# Reading a nanobody interface one mutation at a time

The target is a bacterial carboxymuconolactone decarboxylase-like domain-containing protein, and the binder is a nanobody, a single antibody domain that makes most of its contacts through three loops, CDR1 to CDR3. All the structures here are computed models, and every shift in binding is a prediction, not a measurement.

Target sequence: MEKGPHYAKGREIRRQLLGERTVERMAQTVYDDPMMNKFGDYASEAVFGMLWGRPGLDLKTRALICVVSDTATHAWPELKIHLRMARNMGWTEEELSEALLHMGGYVGLPSVREGLLVARELFREMREEGEGAAP

Starting nanobody sequence: QVQLVESGGGLVRPGGSLRLSCAASGSFSTILIMGWYRQAPGKQRELVARILANGGIEYADSVKGRFTISRDNAKNAVYLQMNSLKPEDTAVYYCNALENSGSNDPYWGQGTQVTVSS

## The site and the starting nanobody

Residues are numbered sequentially along each chain. The site combines helix surface with loops. One helical stretch offers Glu12, Ile13, Gln16 and Glu20; a loop from Arg54 to Asp58 leads to Leu59 and Lys60; Arg87, Asn88 and Met89 form another patch. It is a mixed surface, with charged side chains, exposed backbone and a few greasy spots.

In the starting model, the binder's CDR2 lies near the target's Glu20 and Asn88, while CDR3 reaches Gln16, Asp58 and Leu59. Each candidate below changes the parent sequence, meaning the best design so far.

## CDR2 beside Asn88

Q: Does p.Leu52Trp, in CDR2, make this nanobody a better binder?

A: Yes, it is predicted to bind better, and it becomes the new parent sequence. Leu52 only packs against the target's Asn88. Trp52 keeps that contact, adds packing on Gln16 and Gly19, and hydrogen-bonds to the backbone of Gln16. A likely reason is that tryptophan pairs a broad aromatic surface with a polar N–H group, which suits a patch that is part side chain, part exposed backbone.

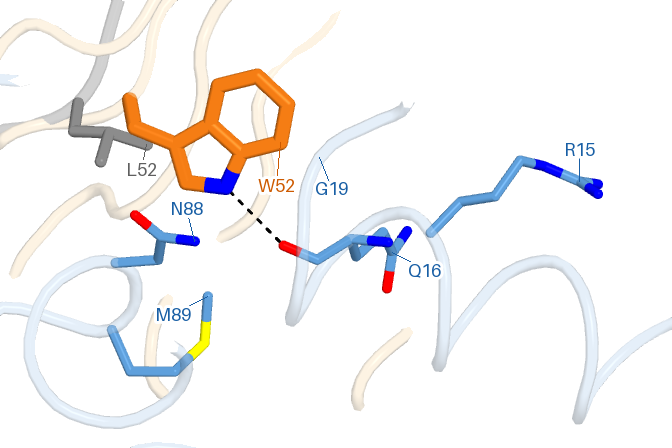
p.Leu52Trp, with the old side chain in gray and the new one in orange, beside the target's Gln16, Gly19 and Asn88 in blue. In every panel, a dashed line is a polar contact in that particular model; some don't hold up in repeat predictions, and the text doesn't count them.

## The CDR3 loop and its far end

Q: Is the p.Pro106Phe variant, changed late in CDR3, a poorer binder of the target than the parent sequence?

A: No, it is predicted to be an equivalent binder, so the parent stays. Pro106 has no steady target contact. Phe106 packs on Glu12, Ile13 and Gln16, and the binder's Arg50 gains a salt bridge with Glu20. The contacts don't explain why these additions bring no predicted gain.

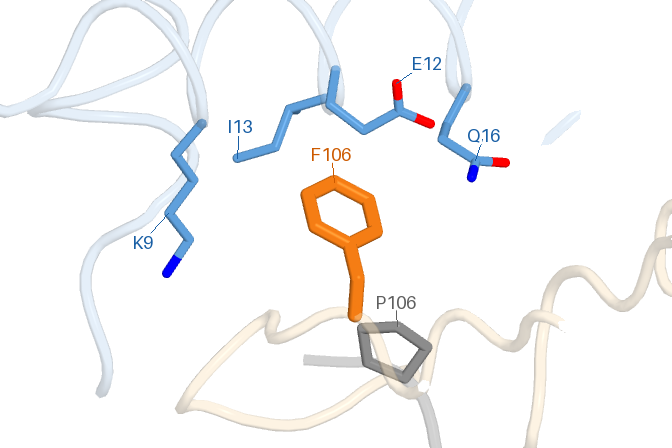
p.Pro106Phe near the target's Glu12, Ile13 and Gln16.

Q: Is p.Ser103Asp, also in CDR3, a gain-of-affinity substitution?

A: No, predicted affinity is unchanged, and the parent is kept. Neither Ser103 nor Asp103 makes a steady contact with the target. The new negative charge probably matters little because it has no close partner there.

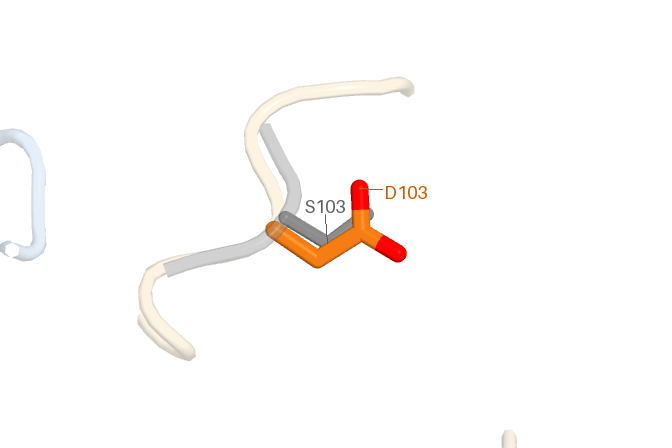
p.Ser103Asp, where no target residue is close enough to be drawn.

## CDR2 along Arg87 to Gly90

Q: Do p.Asn54Ser and p.Ile57Leu, made together in CDR2, give a better binder?

A: No, a worse one, by prediction, and the pair is dropped. In the parent, the side chain of Asn54 hydrogen-bonds to the backbone of Arg87 and to Asn88, while Ile57 lightly touches Glu131. Ser54 keeps only a faint contact with Arg87, and Leu57 has none that lasts. Serine's shorter side chain may explain the lost hydrogen bonds, but the two mutations can't be judged separately.

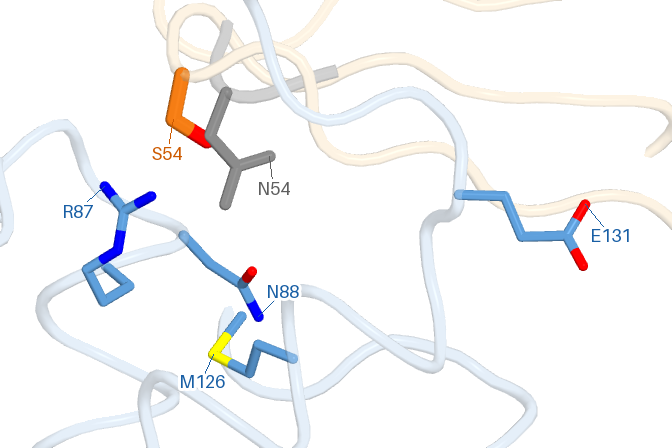
p.Asn54Ser beside the target's Arg87 and Asn88.

Q: Is the p.Ala53Val variant, next door in CDR2, a poorer binder than the parent sequence?

A: No, it is predicted to be a better binder, and it is carried forward. Ala53 makes no steady contact, whereas Val53 grazes Asn88, Met89 and Gly90, and neighboring Asn54 now packs on Arg87. Valine's slightly larger nonpolar side chain probably helps it reach this patch, though the new touches are light.

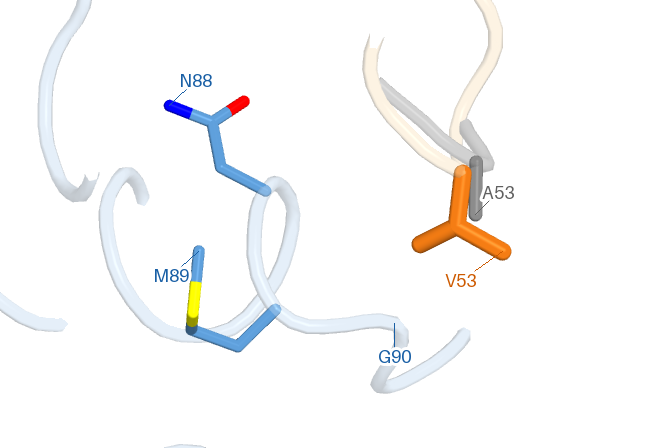
p.Ala53Val beside the target's Asn88, Met89 and Gly90.

## CDR3 across the helix and the Gly56 loop

Q: Is p.Pro106Phe a gain-of-affinity substitution in this new parent sequence?

A: No, predicted affinity is again unchanged, and the parent stays. As before, a proline without steady contacts gives way to a phenylalanine packed on Glu12, Ile13 and Gln16, and Arg50 again gains a salt bridge with Glu20. Extra contact area at this position doesn't translate into a predicted benefit in either background.

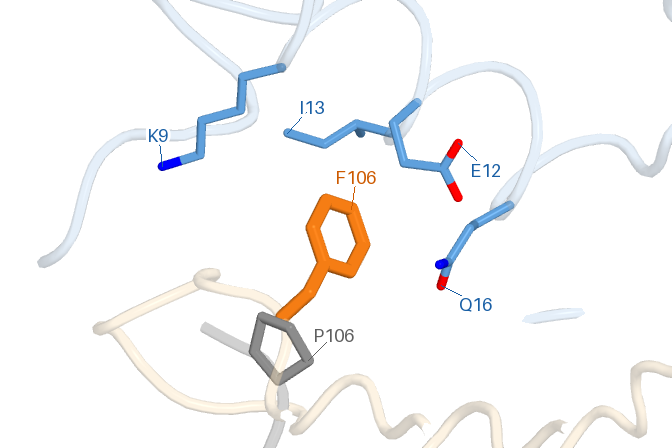
p.Pro106Phe in the newer parent, near the target's Glu12, Ile13 and Gln16.

Q: Do p.Gly102Met and p.Asn104Val together make a better binder?

A: No, it's predicted to be no different, so neither is kept. Gly102 shares a backbone-to-backbone hydrogen bond with the target's Gly56; Met102 keeps it and adds packing on Gly56 and Leu57. Asn104 hydrogen-bonds to the backbone of Trp52, Arg54 and Leu57 and packs on Leu59. Val104 can't make those bonds through its side chain, but packs on Ile13, Gly53 and Leu59. The added nonpolar contact may offset the lost polar ones.

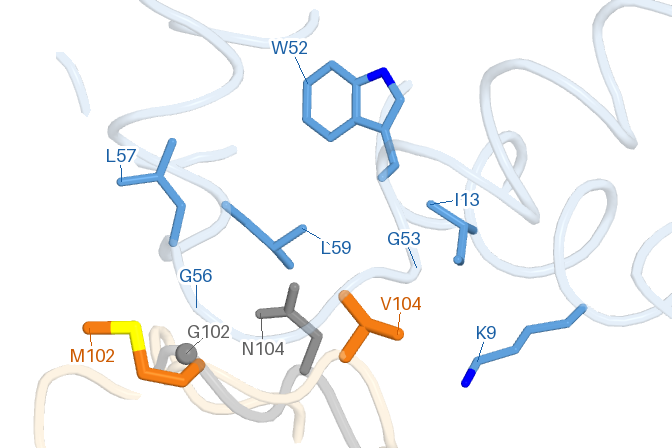
p.Gly102Met and p.Asn104Val near the target's Ile13, Gly53, Gly56, Leu57 and Leu59.

Q: Is the variant carrying p.Asn100Trp and p.Gly102Val a poorer binder than the parent sequence?

A: Yes, a far poorer binder, according to the prediction, and the parent stays. Asn100 packs on Asp58 and hydrogen-bonds to the backbone of Leu59 and Lys60, next to Gly102's backbone bond with Gly56. The model can't place the variant reliably, so its new contacts are unknown. Tryptophan's bulk may not fit where asparagine sits, but valine could share the blame.

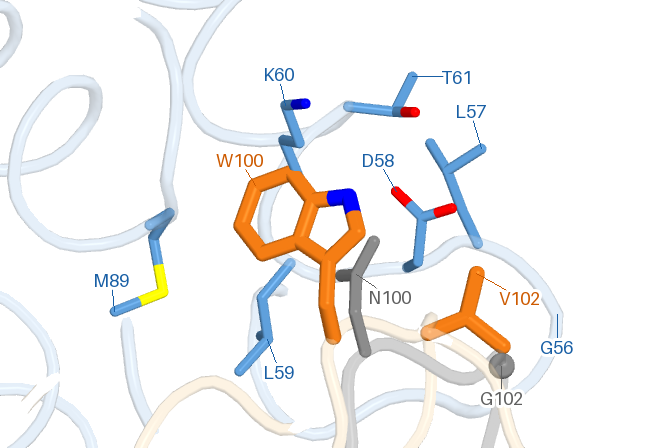
p.Asn100Trp and p.Gly102Val, laid onto the parent's pose near the target's Gly56, Asp58, Leu59 and Lys60.

## Where the three loops meet the target

Q: Is the pair p.Gly55Ala, in CDR2, and p.Gly102His, in CDR3, a gain-of-affinity change?

A: No, it is predicted to reduce affinity, and it is set aside. Position 55 has no steady contact before or after. His102 packs on Gly56 and Leu57 but loses the backbone bond to Gly56 that Gly102 makes. That loss may contribute, though the pair leaves each mutation's share open.

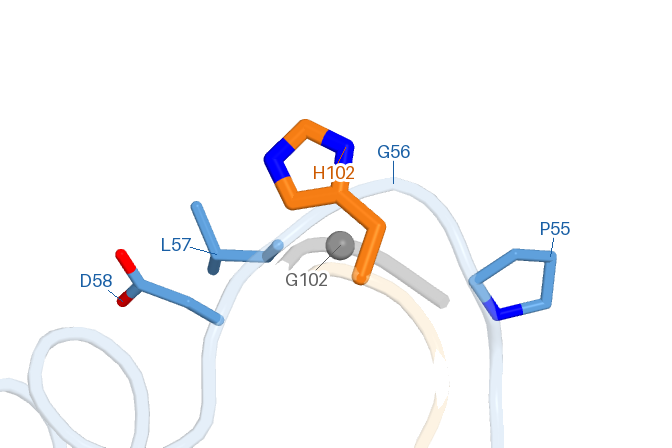
p.Gly102His beside the target's Gly56 and Leu57.

Q: Do p.Ile33Val, in CDR1, and p.Leu98Trp, in CDR3, make a better binder together?

A: Yes, they are predicted to, and both enter the parent sequence. Ile33 packs on Gln16; Val33 touches Gln16 and Met89 only lightly. Leu98 packs on Leu59, while Trp98 packs on Glu12, Ile13 and Gln16 and hydrogen-bonds to Gln16. Arg50 also gains a hydrogen bond to Gln16 and a salt bridge with Glu20. Tryptophan's large, partly polar side chain plausibly suits this helix, but the two mutations were not tested apart.

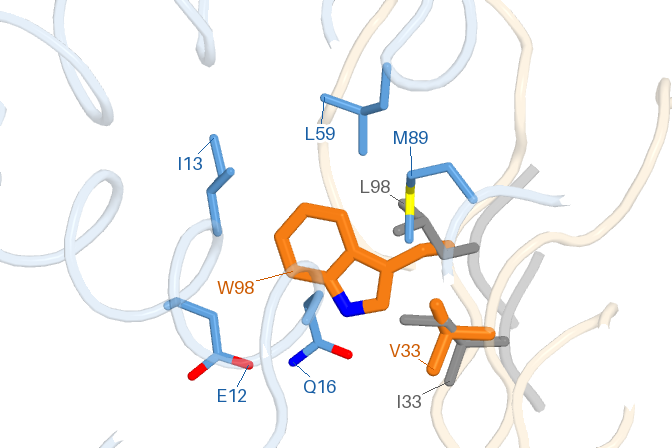
p.Ile33Val and p.Leu98Trp near the target's Glu12, Ile13, Gln16 and Met89.

## CDR2's turn and edge, and Asn100

Q: Is the p.Gly56Pro variant, changed in the binder's own CDR2, a poorer binder than the parent sequence?

A: Yes, a far poorer binder in the predictions, and the parent is kept. The binder's Gly56 has no steady target contact, and Pro56 only grazes Asn88. Elsewhere, Leu47 loses its packing on Glu20, and Arg50 swaps its bond to Gln16 for one to the backbone of Arg15. Proline is much more rigid than glycine, so it may disturb the loop's shape.

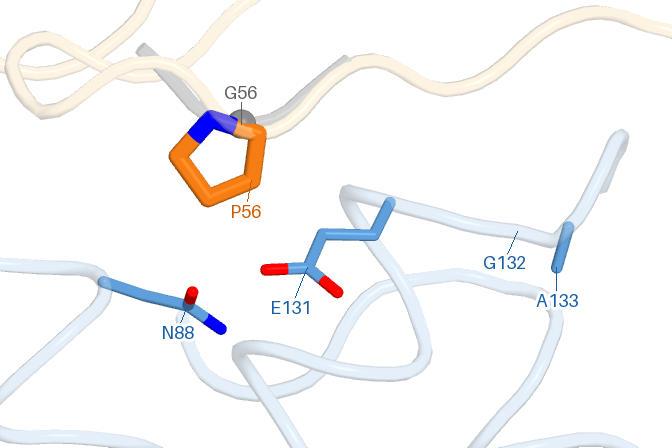
p.Gly56Pro in the binder, near the target's Asn88.

Q: Is p.Ile57Trp, at the edge of CDR2, a gain-of-affinity substitution?

A: No, affinity is predicted to be unchanged, and the parent stays. Ile57 has no steady contact here, while Trp57 packs on Ala133, Ala134 and Pro135 at the end of the target chain. The contacts don't show why this extra packing adds nothing.

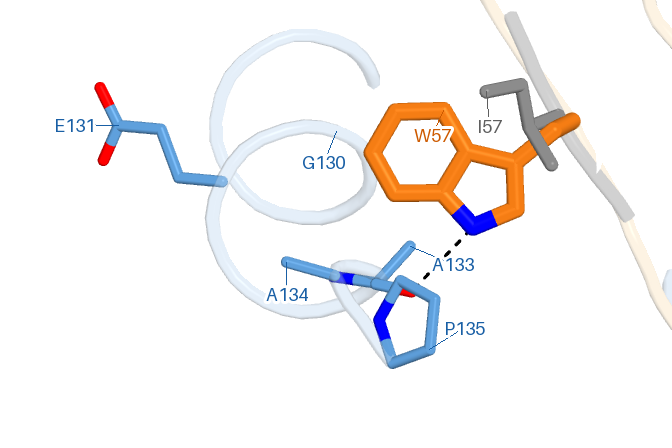
p.Ile57Trp beside the target's Ala133, Ala134 and Pro135.

Q: Do p.Glu58Lys, in CDR2, and p.Asn100Glu, in CDR3, make a better binder?

A: No, a far worse one, the model predicts, and neither is kept. Glu58 packs on Gly19 and Glu20 and hydrogen-bonds to the backbone of Glu20 and Arg21. Asn100 packs on Asp58 and bonds to the backbone of Lys60. The variant has no dependable pose to compare. Glu100 would bring a negative charge close to Asp58, a possible source of repulsion, but the two effects can't be separated.

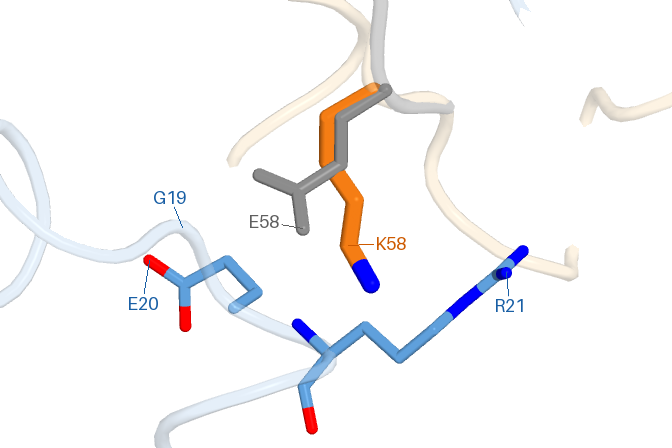
p.Glu58Lys, laid onto the parent's pose beside the target's Gly19, Glu20 and Arg21.

Q: Is the p.Trp52Phe variant, in CDR2, a poorer binder than the parent sequence?

A: Yes, a far poorer binder, as predicted, so Trp52 stays. Trp52 hydrogen-bonds to the backbone of Gln16 and packs on Gly19 and Asn88; Phe52 keeps only the packing on Asn88. Phenylalanine is aromatic too, but its side chain can't hydrogen-bond in this way, which probably accounts for part of the loss.

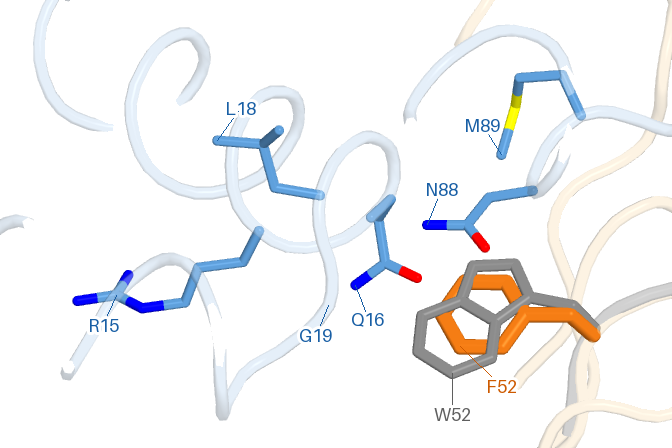
p.Trp52Phe beside the target's Gln16, Gly19 and Asn88.

Q: Is p.Asn100Ser, in CDR3, a gain-of-affinity substitution?

A: No, it is predicted to reduce affinity, and the parent stays. Ser100 hydrogen-bonds to Asp58 but loses Asn100's bond to the backbone of Lys60, and the binder's Leu32 no longer packs on Leu59. Serine is polar but shorter, so it may not span both partners.

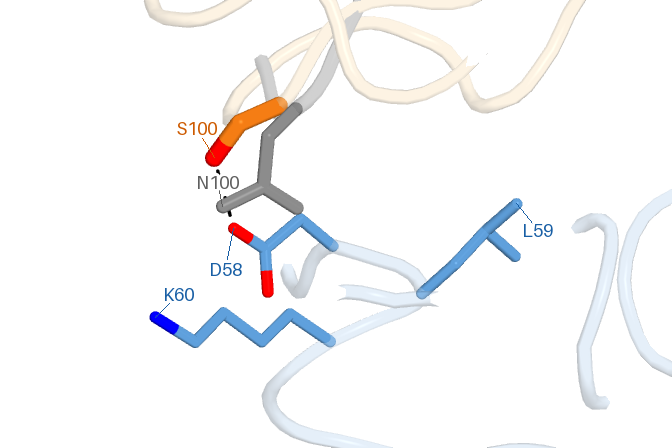
p.Asn100Ser beside the target's Asp58, Leu59 and Lys60.

## The final nanobody

The best design carries p.Leu52Trp, p.Ala53Val, p.Ile33Val and p.Leu98Trp. It is predicted to bind far better than the starting nanobody, with a confidently modelled interface.

Final nanobody sequence: QVQLVESGGGLVRPGGSLRLSCAASGSFSTILVMGWYRQAPGKQRELVARIWVNGGIEYADSVKGRFTISRDNAKNAVYLQMNSLKPEDTAVYYCNAWENSGSNDPYWGQGTQVTVSS

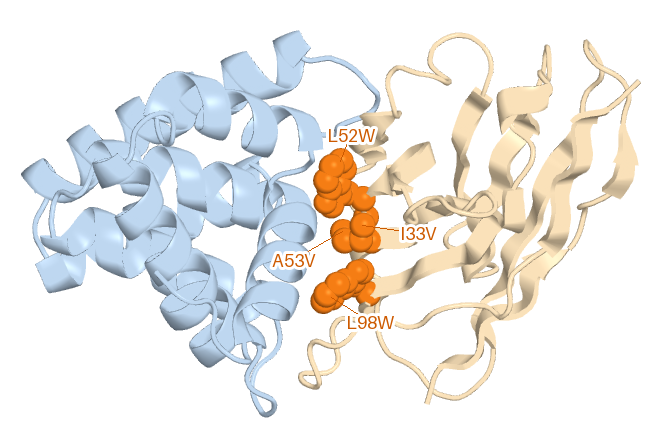
The whole final complex, with the target in pale blue, the binder in pale orange and the changed side chains as orange spheres.

## What this target wants from a binder

The predictions favor a large, partly polar aromatic at binder position 52, where tryptophan outranks both leucine and phenylalanine by reaching the target's Gln16 backbone as well as Gly19 and Asn88. They also favor tryptophan at 98, against Glu12, Ile13 and Gln16, although that gain came together with valine at 33. Valine at 53 adds a small nonpolar touch near Met89.

Position 100 favors asparagine, which serves both Asp58 and the Lys60 backbone. Serine alone ranks worse, and the tryptophan and glutamate variants fare far worse, each alongside a second mutation. Glu58 and Asn54 look worth keeping for their bonds to target backbone, though each was tested only in a pair. At 102, the backbone bond to the target's Gly56 seems worth preserving, with the same caution.

The clearest thing to avoid is proline at the binder's Gly56. Extra bulk at 57 or 106 finds new contacts but no predicted gain, so more contact is not, by itself, a better interface.